What a nanobody needs to bind a diatom GrpE homolog

The surface this nanobody covers is a patch of loops and short strands on a GrpE protein homolog from Bacillariophyta, where aromatic side chains lie among acidic ones. All structures here are computed, and so is every verdict on binding drawn from them.

Target: MLDALDNFDRAFGSVEAESDFEKEVEAKYKAAYDLILETFKKLGVEQVETVGVEFDYEFHQAVMQKPSEEYEEGIVCEELAKGFKLNDQLIRAAMVVVAV

Starting nanobody: QVQLVESGGGLVQPGGSLRLSCAASGIIYGMIQAGWYRQAPGKQRELVARSVSKKHIKYADSVKGRFTISRDNDKSTVYLQMNSLKPEDTAVYYCNIVAFEEGYYVARPSWGQGTQVTVSS

The two are predicted to dock like this:
């Protein structure tokens, strides 16, 4: 399930739909993606918060640091992979970039 | 490969002060997260102070206003200034640093061996 969500995120970030048909196909994949996320929420699974929050090793795995004009040092400035938790217990840490 | 050396602990009277230091070696790019934890006999380890930058710091409620965490990135060192010490502050204090090290693609936590702080009359 999580690998599928990661694949959806990569596809949405790399595909530019140009025709009306391609735009409709993209919208249907986004709807399926949103349904998966809503199902997780009904089961009590929540996403780990990332961009804009303080880095927290309990929930985040830092893969990189970079300068950021938007975020102060120590704040997560980019989400590379989604993290998930159930009742405040970590299922998978989010992979993040931390501002410096 | 990462090694943390705590120092500055000891025996002090109530109301006294101590300054703990934790020097890291074997890290690269600096300390992403640095913190101090403590463990009293028979109790679980608890957070005392945690920092991701000079501006973003969290303290346990029991130490707010008395303890101050700080860091010197050039020396890869984190400090804990402890003022107005109380007997209930008696514990082994551990530093924790999250940083990158050579050979690893993700930042990892490292823990010190601990330094004893004893507050008694």
């Amino acid at each position: 399930m999580l690998d599928a969500l990661d694949n959806f995120d990569r596809a949405f970030g790399s595909v530019e739909a140009e025709s009306d048909f391609e735009k409709e196909v993209e919208a249907k994949y986004k709807a399926a993606y949103d349904l998966i996320l809503e199902t997780f929420k009904k089961l009590g699974v929540e996403q780990v918060e990332t961009v804009g929050v303080e880095f927290d090793y309990e929930f985040h795995q830092a893969v990189m640091q970079k300068p950021s004009e938007e975020y102060e040092e120590g704040i997560v400035c980019e989400e590379l992979a989604k993290g998930f938790k159930l009742n405040d217990q970590l299922i998978r840490a989010a992979m993040v970039v931390v501002a410096v | 490969q990462v090694q943390l050396v705590e120092s500055g602990g000891g025996l002090v009277q109530p109301g006294g002060s101590l300054r703990l230091s934790c020097a890291a070696s074997g890290i690269i790019y600096g300390m992403i997260q640095a913190g101090w934890y403590r463990q009293a006999p028979g109790k679980q380890r608890e957070l005392v102070a945690r920092s991701v930058s000079k501006k973003h710091i969290k303290y346990a409620d029991s130490v707010k206003g008395r303890f101050t965490i700080s860091r010197d990135n050039d020396k890869s060192t984190v400090y804990l200034q402890m003022n107005s010490l109380k007997p209930e502050d008696t514990a082994v204090y551990y530093c924790n640093i999250v940083a990158f090290e050579e050979g690893y693609y993700v930042a990892r936590p490292s823990w010190g061996q601990g330094t004893q702080v004893t507050v008694s009359s």

Numbering is sequential along each chain, with no antibody scheme. Every replacement is in the binder, and each variant is made from and compared with the best design so far.

1. I32→D with P109→S ranks far worse. In CDR1, I32 rests against target F55, Q65 and V98, while P109 in CDR3 meets target Y57. The variant cannot be placed reliably, so its contacts are unknown. Aspartate may suit the largely nonpolar surroundings of position 32 poorly.

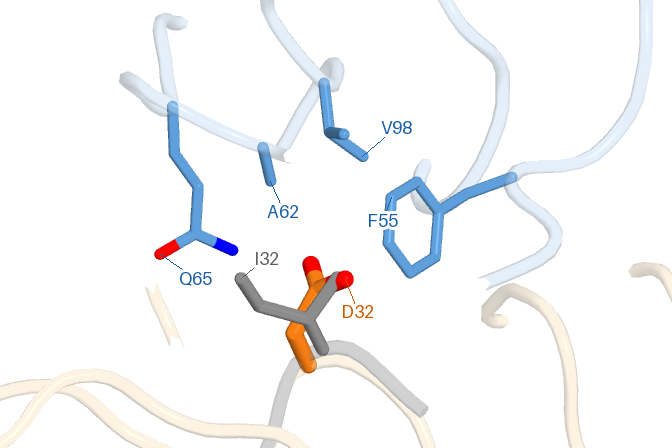
I32→D near target F55, Q65 and V98, overlaid on the earlier pose, with the old side chain gray, the new orange and target residues blue. Each close-up shows one of several predicted models, with close polar atoms joined by dashes; a bond that most other predictions lack is treated as absent in the text.

2. With F100→W and P109→M, the predicted effect is strongly negative. F100 in CDR3 lies along target A62 through Q65, and no dependable arrangement emerges after the change. The larger indole may not fit, though methionine beside target Y57 could also be responsible.

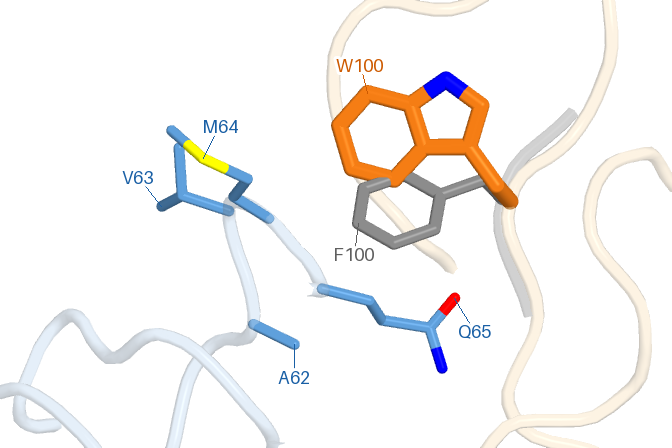
F100→W beside target A62 through Q65, overlaid on the earlier pose.

3. I32→Y plus A107→P is much less likely to bind, by the model, which finds no convincing placement. The backbone of A107 in CDR3 hydrogen-bonds to that of target A62. Proline lacks an amide hydrogen and could disrupt this pairing, while tyrosine may crowd target F55.

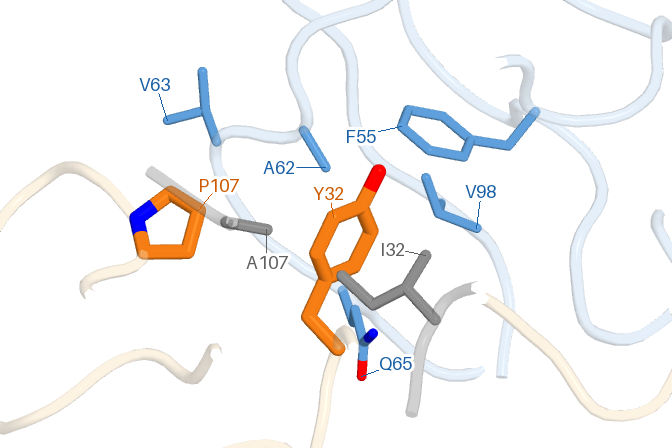
I32→Y and A107→P with target F55, A62 and Q65.

4. Q33→I with V52→S is expected to be a far weaker binder. Q33 in CDR1 touches target F55 and hydrogen-bonds to the target's Y57 backbone; V52 in CDR2 covers target E54, F55 and G74. The new complex is uncertain, but isoleucine cannot supply that side-chain bond, and serine offers less nonpolar surface.

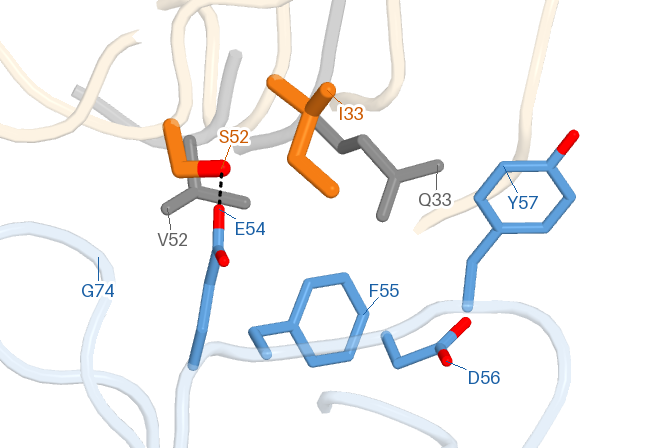
Q33→I and V52→S around target F55, Y57 and G74.

5. Combining I32→L and Q33→I ranks much worse, leaving the binder's position unresolved. Both original residues contact target F55. Leucine keeps the greasy character but branches differently, and Q33's hydrogen bond is again forfeited. Either could matter.

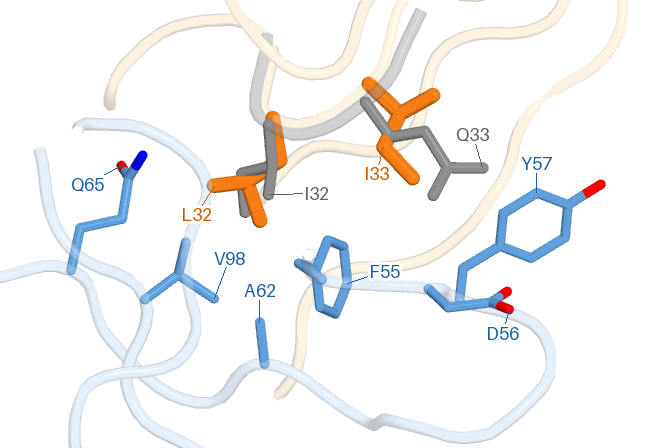
I32→L and Q33→I near target F55, Y57 and V98.

6. Y105→H with P109→S ranks better, and both replacements are carried forward. In CDR3, histidine grazes target V63 as tyrosine did, and serine keeps proline's contact with target Y57. These contacts do not explain the gain. Serine is evidently acceptable here, which points to I32→D as the likelier problem in variant 1.

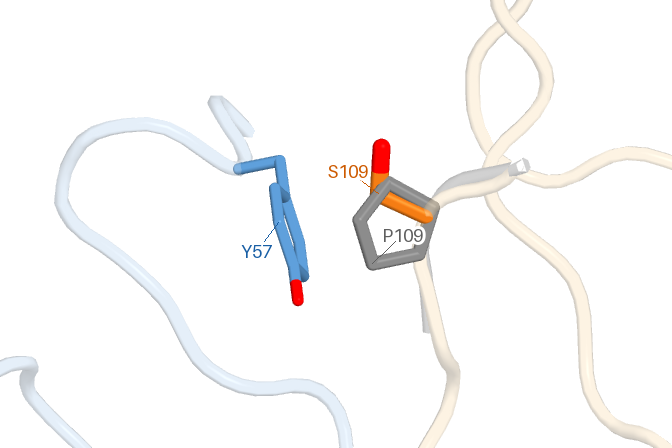
P109→S beside target Y57.

7. The predicted effect of S53→N with R108→V is sharply negative, with no trustworthy complex. S53 in CDR2 sits against target E73 and hydrogen-bonds to its backbone, a geometry that may require a small side chain. R108 in CDR3 only brushes target Y57, but its charge could complement this acidic surface.

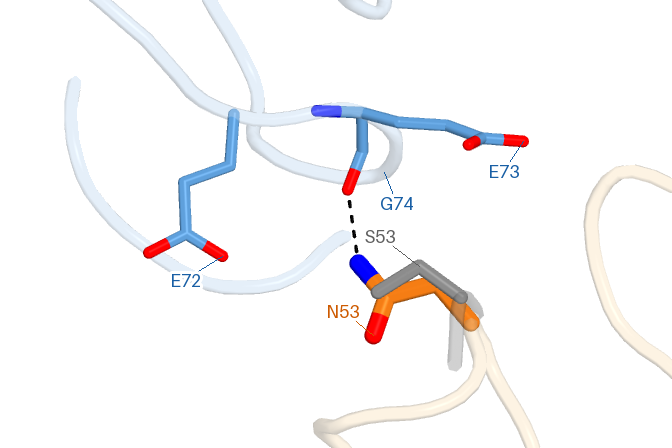
S53→N near target E72, E73 and G74.

8. V106→L and R108→K together make binding far less likely, by the model. V106 in CDR3 leans on target Q61, and R108 skims target Y57. Both replacements are conservative, yet the variant has no reliable placement, suggesting that shape matters in this loop beyond charge or greasiness.

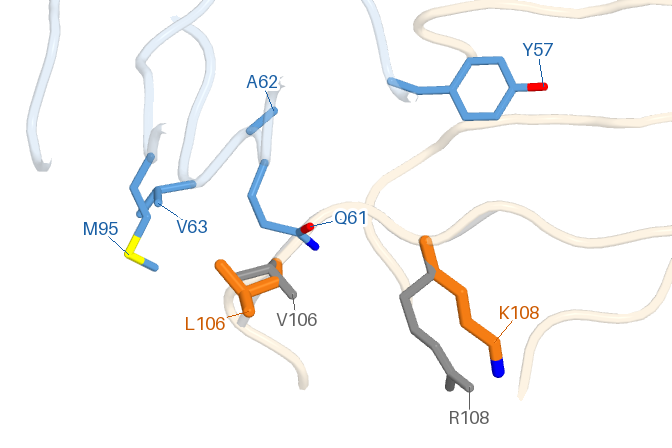
V106→L and R108→K with target Y57, Q61 and V63.

9. V52→I with V106→N ranks far worse, and its arrangement is uncertain. Isoleucine adds bulk where V52 meets target F55 and G74, while asparagine replaces the nonpolar contact with target Q61. Crowding and lost packing are both plausible.

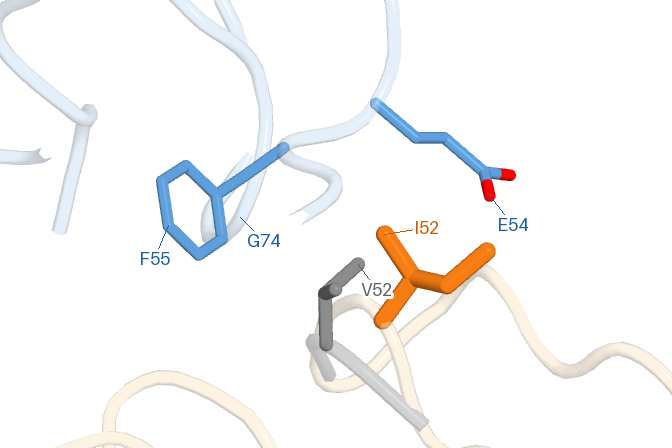
V52→I by target E54, F55 and G74, overlaid on the earlier pose.

10. Pairing V52→I with S109→G gives a much weaker expected binder, again without a credible placement. The recurrence of V52→I hints at limited room near target G74. However, glycine also removes the side chain facing target Y57 and may loosen CDR3.

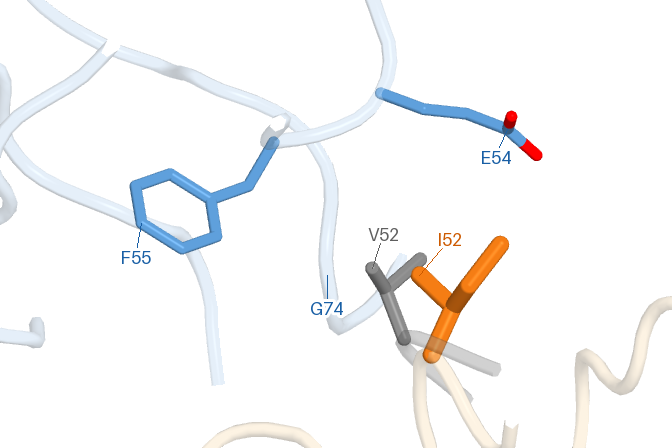
V52→I with target E54, F55 and G74.

11. For I32→F with F100→L, the predicted effect is strongly negative, and new contacts cannot be assigned. A ring arrives beside target F55, and another disappears from along target A62 through Q65. Both positions stay hydrophobic, so the original shapes probably matter.

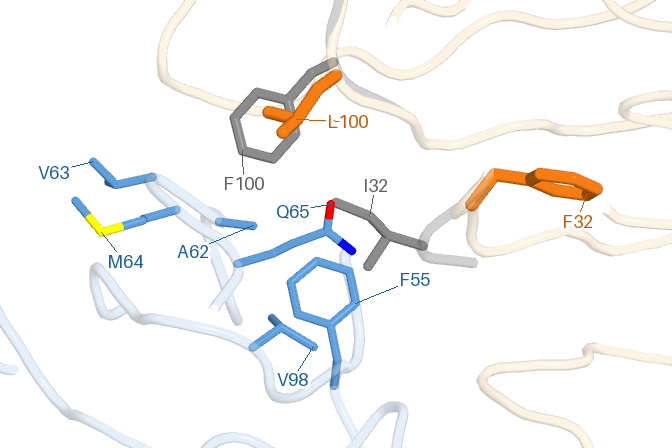
I32→F and F100→L near target F55, M64 and Q65, overlaid on the earlier pose.

12. R108→V plus S109→V ranks much worse. The original residues border target Y57, R108 only loosely, and the model cannot settle where the variant sits. Adjacent branched side chains might reshape CDR3, and a positive charge is lost too.

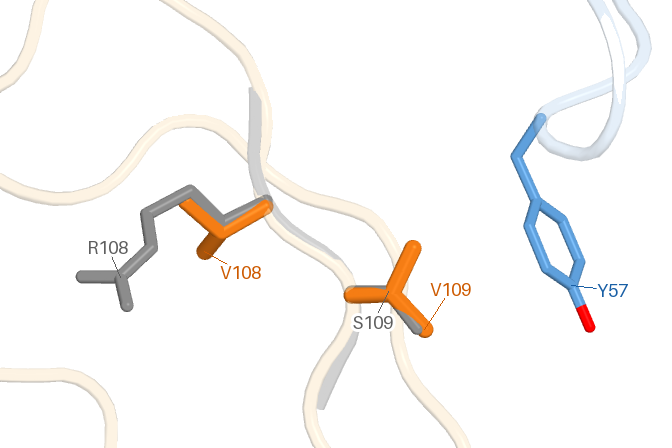
R108→V and S109→V beside target Y57.

13. Y29→F with V98→I is far less likely to bind, by the model. Position 29 in CDR1 still grazes target Q65, and I98 in CDR3 keeps valine's contacts with target F55 and Y57. Their neighbors shift: binder I32 loses target V98, and binder V52 loses target F55. Binder Q33 moves its hydrogen bond from the target's Y57 backbone to that of F55, while the binder's S109 backbone gains one to Y57. The added bulk at 98 may be displacing the surrounding contacts.

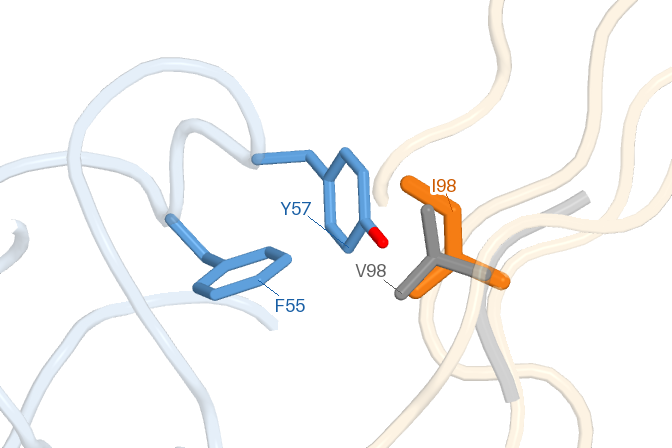
V98→I against target F55 and Y57.

14. Q33→T with S109→Q is expected to bind much more weakly. Threonine still touches target F55 but lacks the hydrogen bond to the target's Y57 backbone, while Q109 retains contact with Y57. Binder I32 again loses target V98, and binder V52 loses target F55. Glutamine's reach at 33 may help seat the whole cluster.

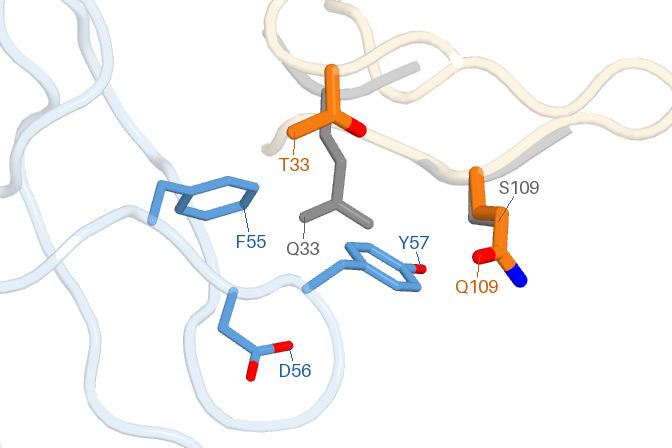
Q33→T and S109→Q near target F55, D56 and Y57.

15. V98→L with S109→V ranks far worse and yields no dependable complex. Binder V98 contacts target F55 and Y57, and S109 also meets Y57. Together with variant 13, this suggests little room beyond valine at 98, though neither replacement is tested alone.

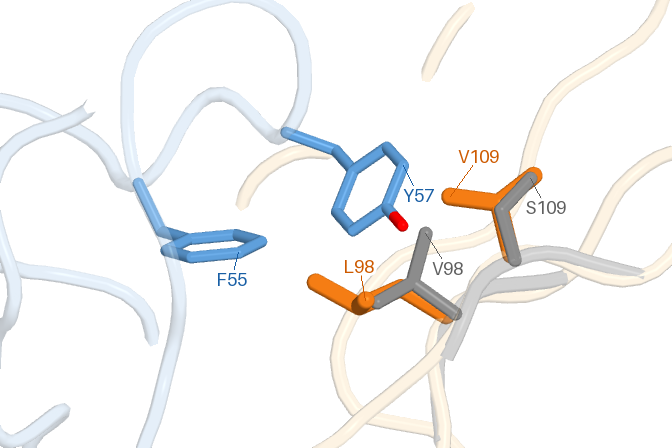
V98→L and S109→V by target F55 and Y57, overlaid on the earlier pose.

16. Q33→N and R50→W have a large negative predicted effect, with the placement left in doubt. R50 in CDR2, initially salt-bridged to target D56, hydrogen-bonds to the target's F55 backbone in the best design so far. Tryptophan is bulky and uncharged, and asparagine may be too short for Q33's bond to target Y57.

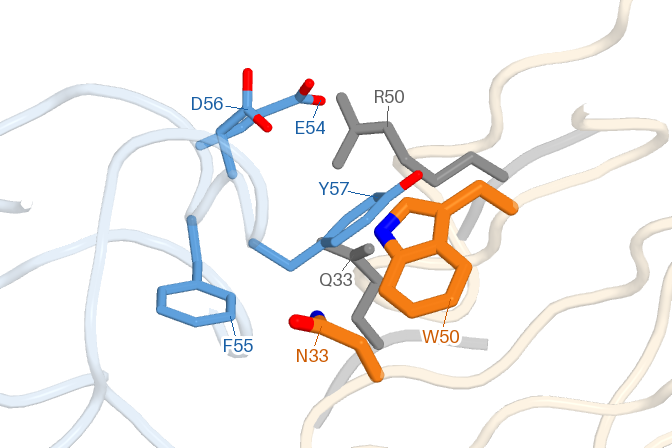
Q33→N and R50→W around target F55, D56 and Y57.

17. Y29→E with H105→T is more likely to bind, by the model, and both replacements are kept. Position 29 only skims target Q65 before and after, as 105 does target V63. These marginal sites accept nonaromatic, polar side chains, but their contacts leave the improvement unexplained.

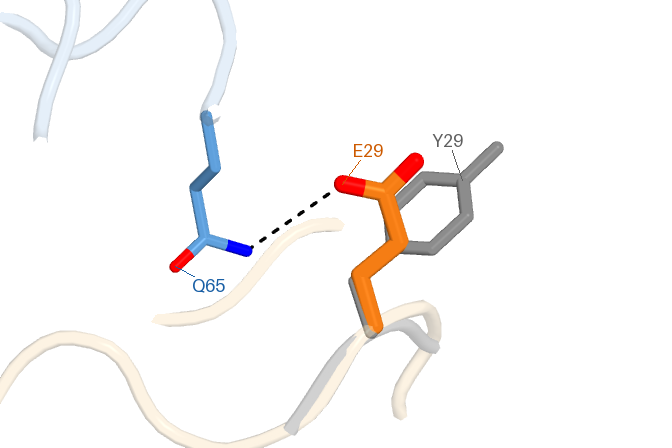
Y29→E near target Q65.

18. S53→I with V106→T ranks much worse, without a reliable placement. Isoleucine removes the hydroxyl where S53 hydrogen-bonds to the target's E73 backbone. Threonine keeps valine's shape but adds polarity against target Q61 and V63, both now contacted by V106. Either change could be costly.

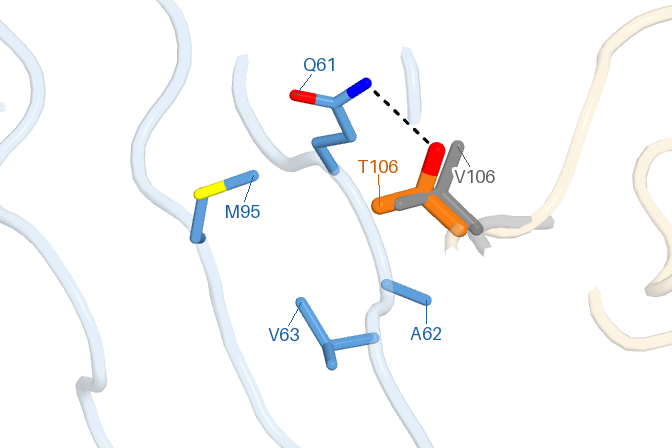
V106→T with target Q61, A62 and V63.

The best design overall is variant 17, which differs from the start by Y29→E, Y105→T and P109→S. It ranks far better than the starting nanobody, although its predicted interface is only moderately confident.

Final nanobody: QVQLVESGGGLVQPGGSLRLSCAASGIIEGMIQAGWYRQAPGKQRELVARSVSKKHIKYADSVKGRFTISRDNDKSTVYLQMNSLKPEDTAVYYCNIVAFEEGYTVARSSWGQGTQVTVSS

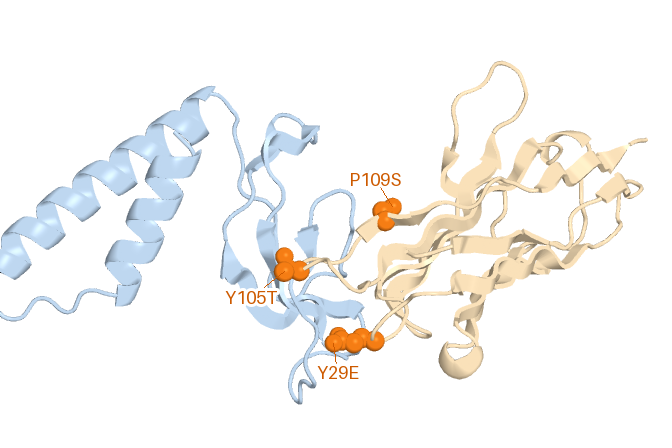
The final complex, with the target pale blue, the binder pale orange and side chains changed from the start as orange spheres.

Because replacements come in pairs, preferences at single positions remain inferences. The predictions favor compact aliphatic side chains at binder I32, V52 and V98 around target F55, with V98 and a small S109 also meeting target Y57. Along target Q61 through Q65, they favor the binder's phenyl ring at F100, valine at 106 and an A107 backbone free to pair with target A62.

The favored polar contacts join binder Q33, R50 and S53 to the backbones of target Y57, F55 and E73, respectively. Binder H56 hydrogen-bonds to target E54 and E72, and binder K55 forms a salt bridge with E72, though neither binder position is varied.

The predictions argue against enlarging, rebranching or adding polarity to the nonpolar core, disturbing those hydrogen bonds, or replacing binder R108. The room for improvement appears at the margins, with polar side chains at binder positions 29, 105 and 109.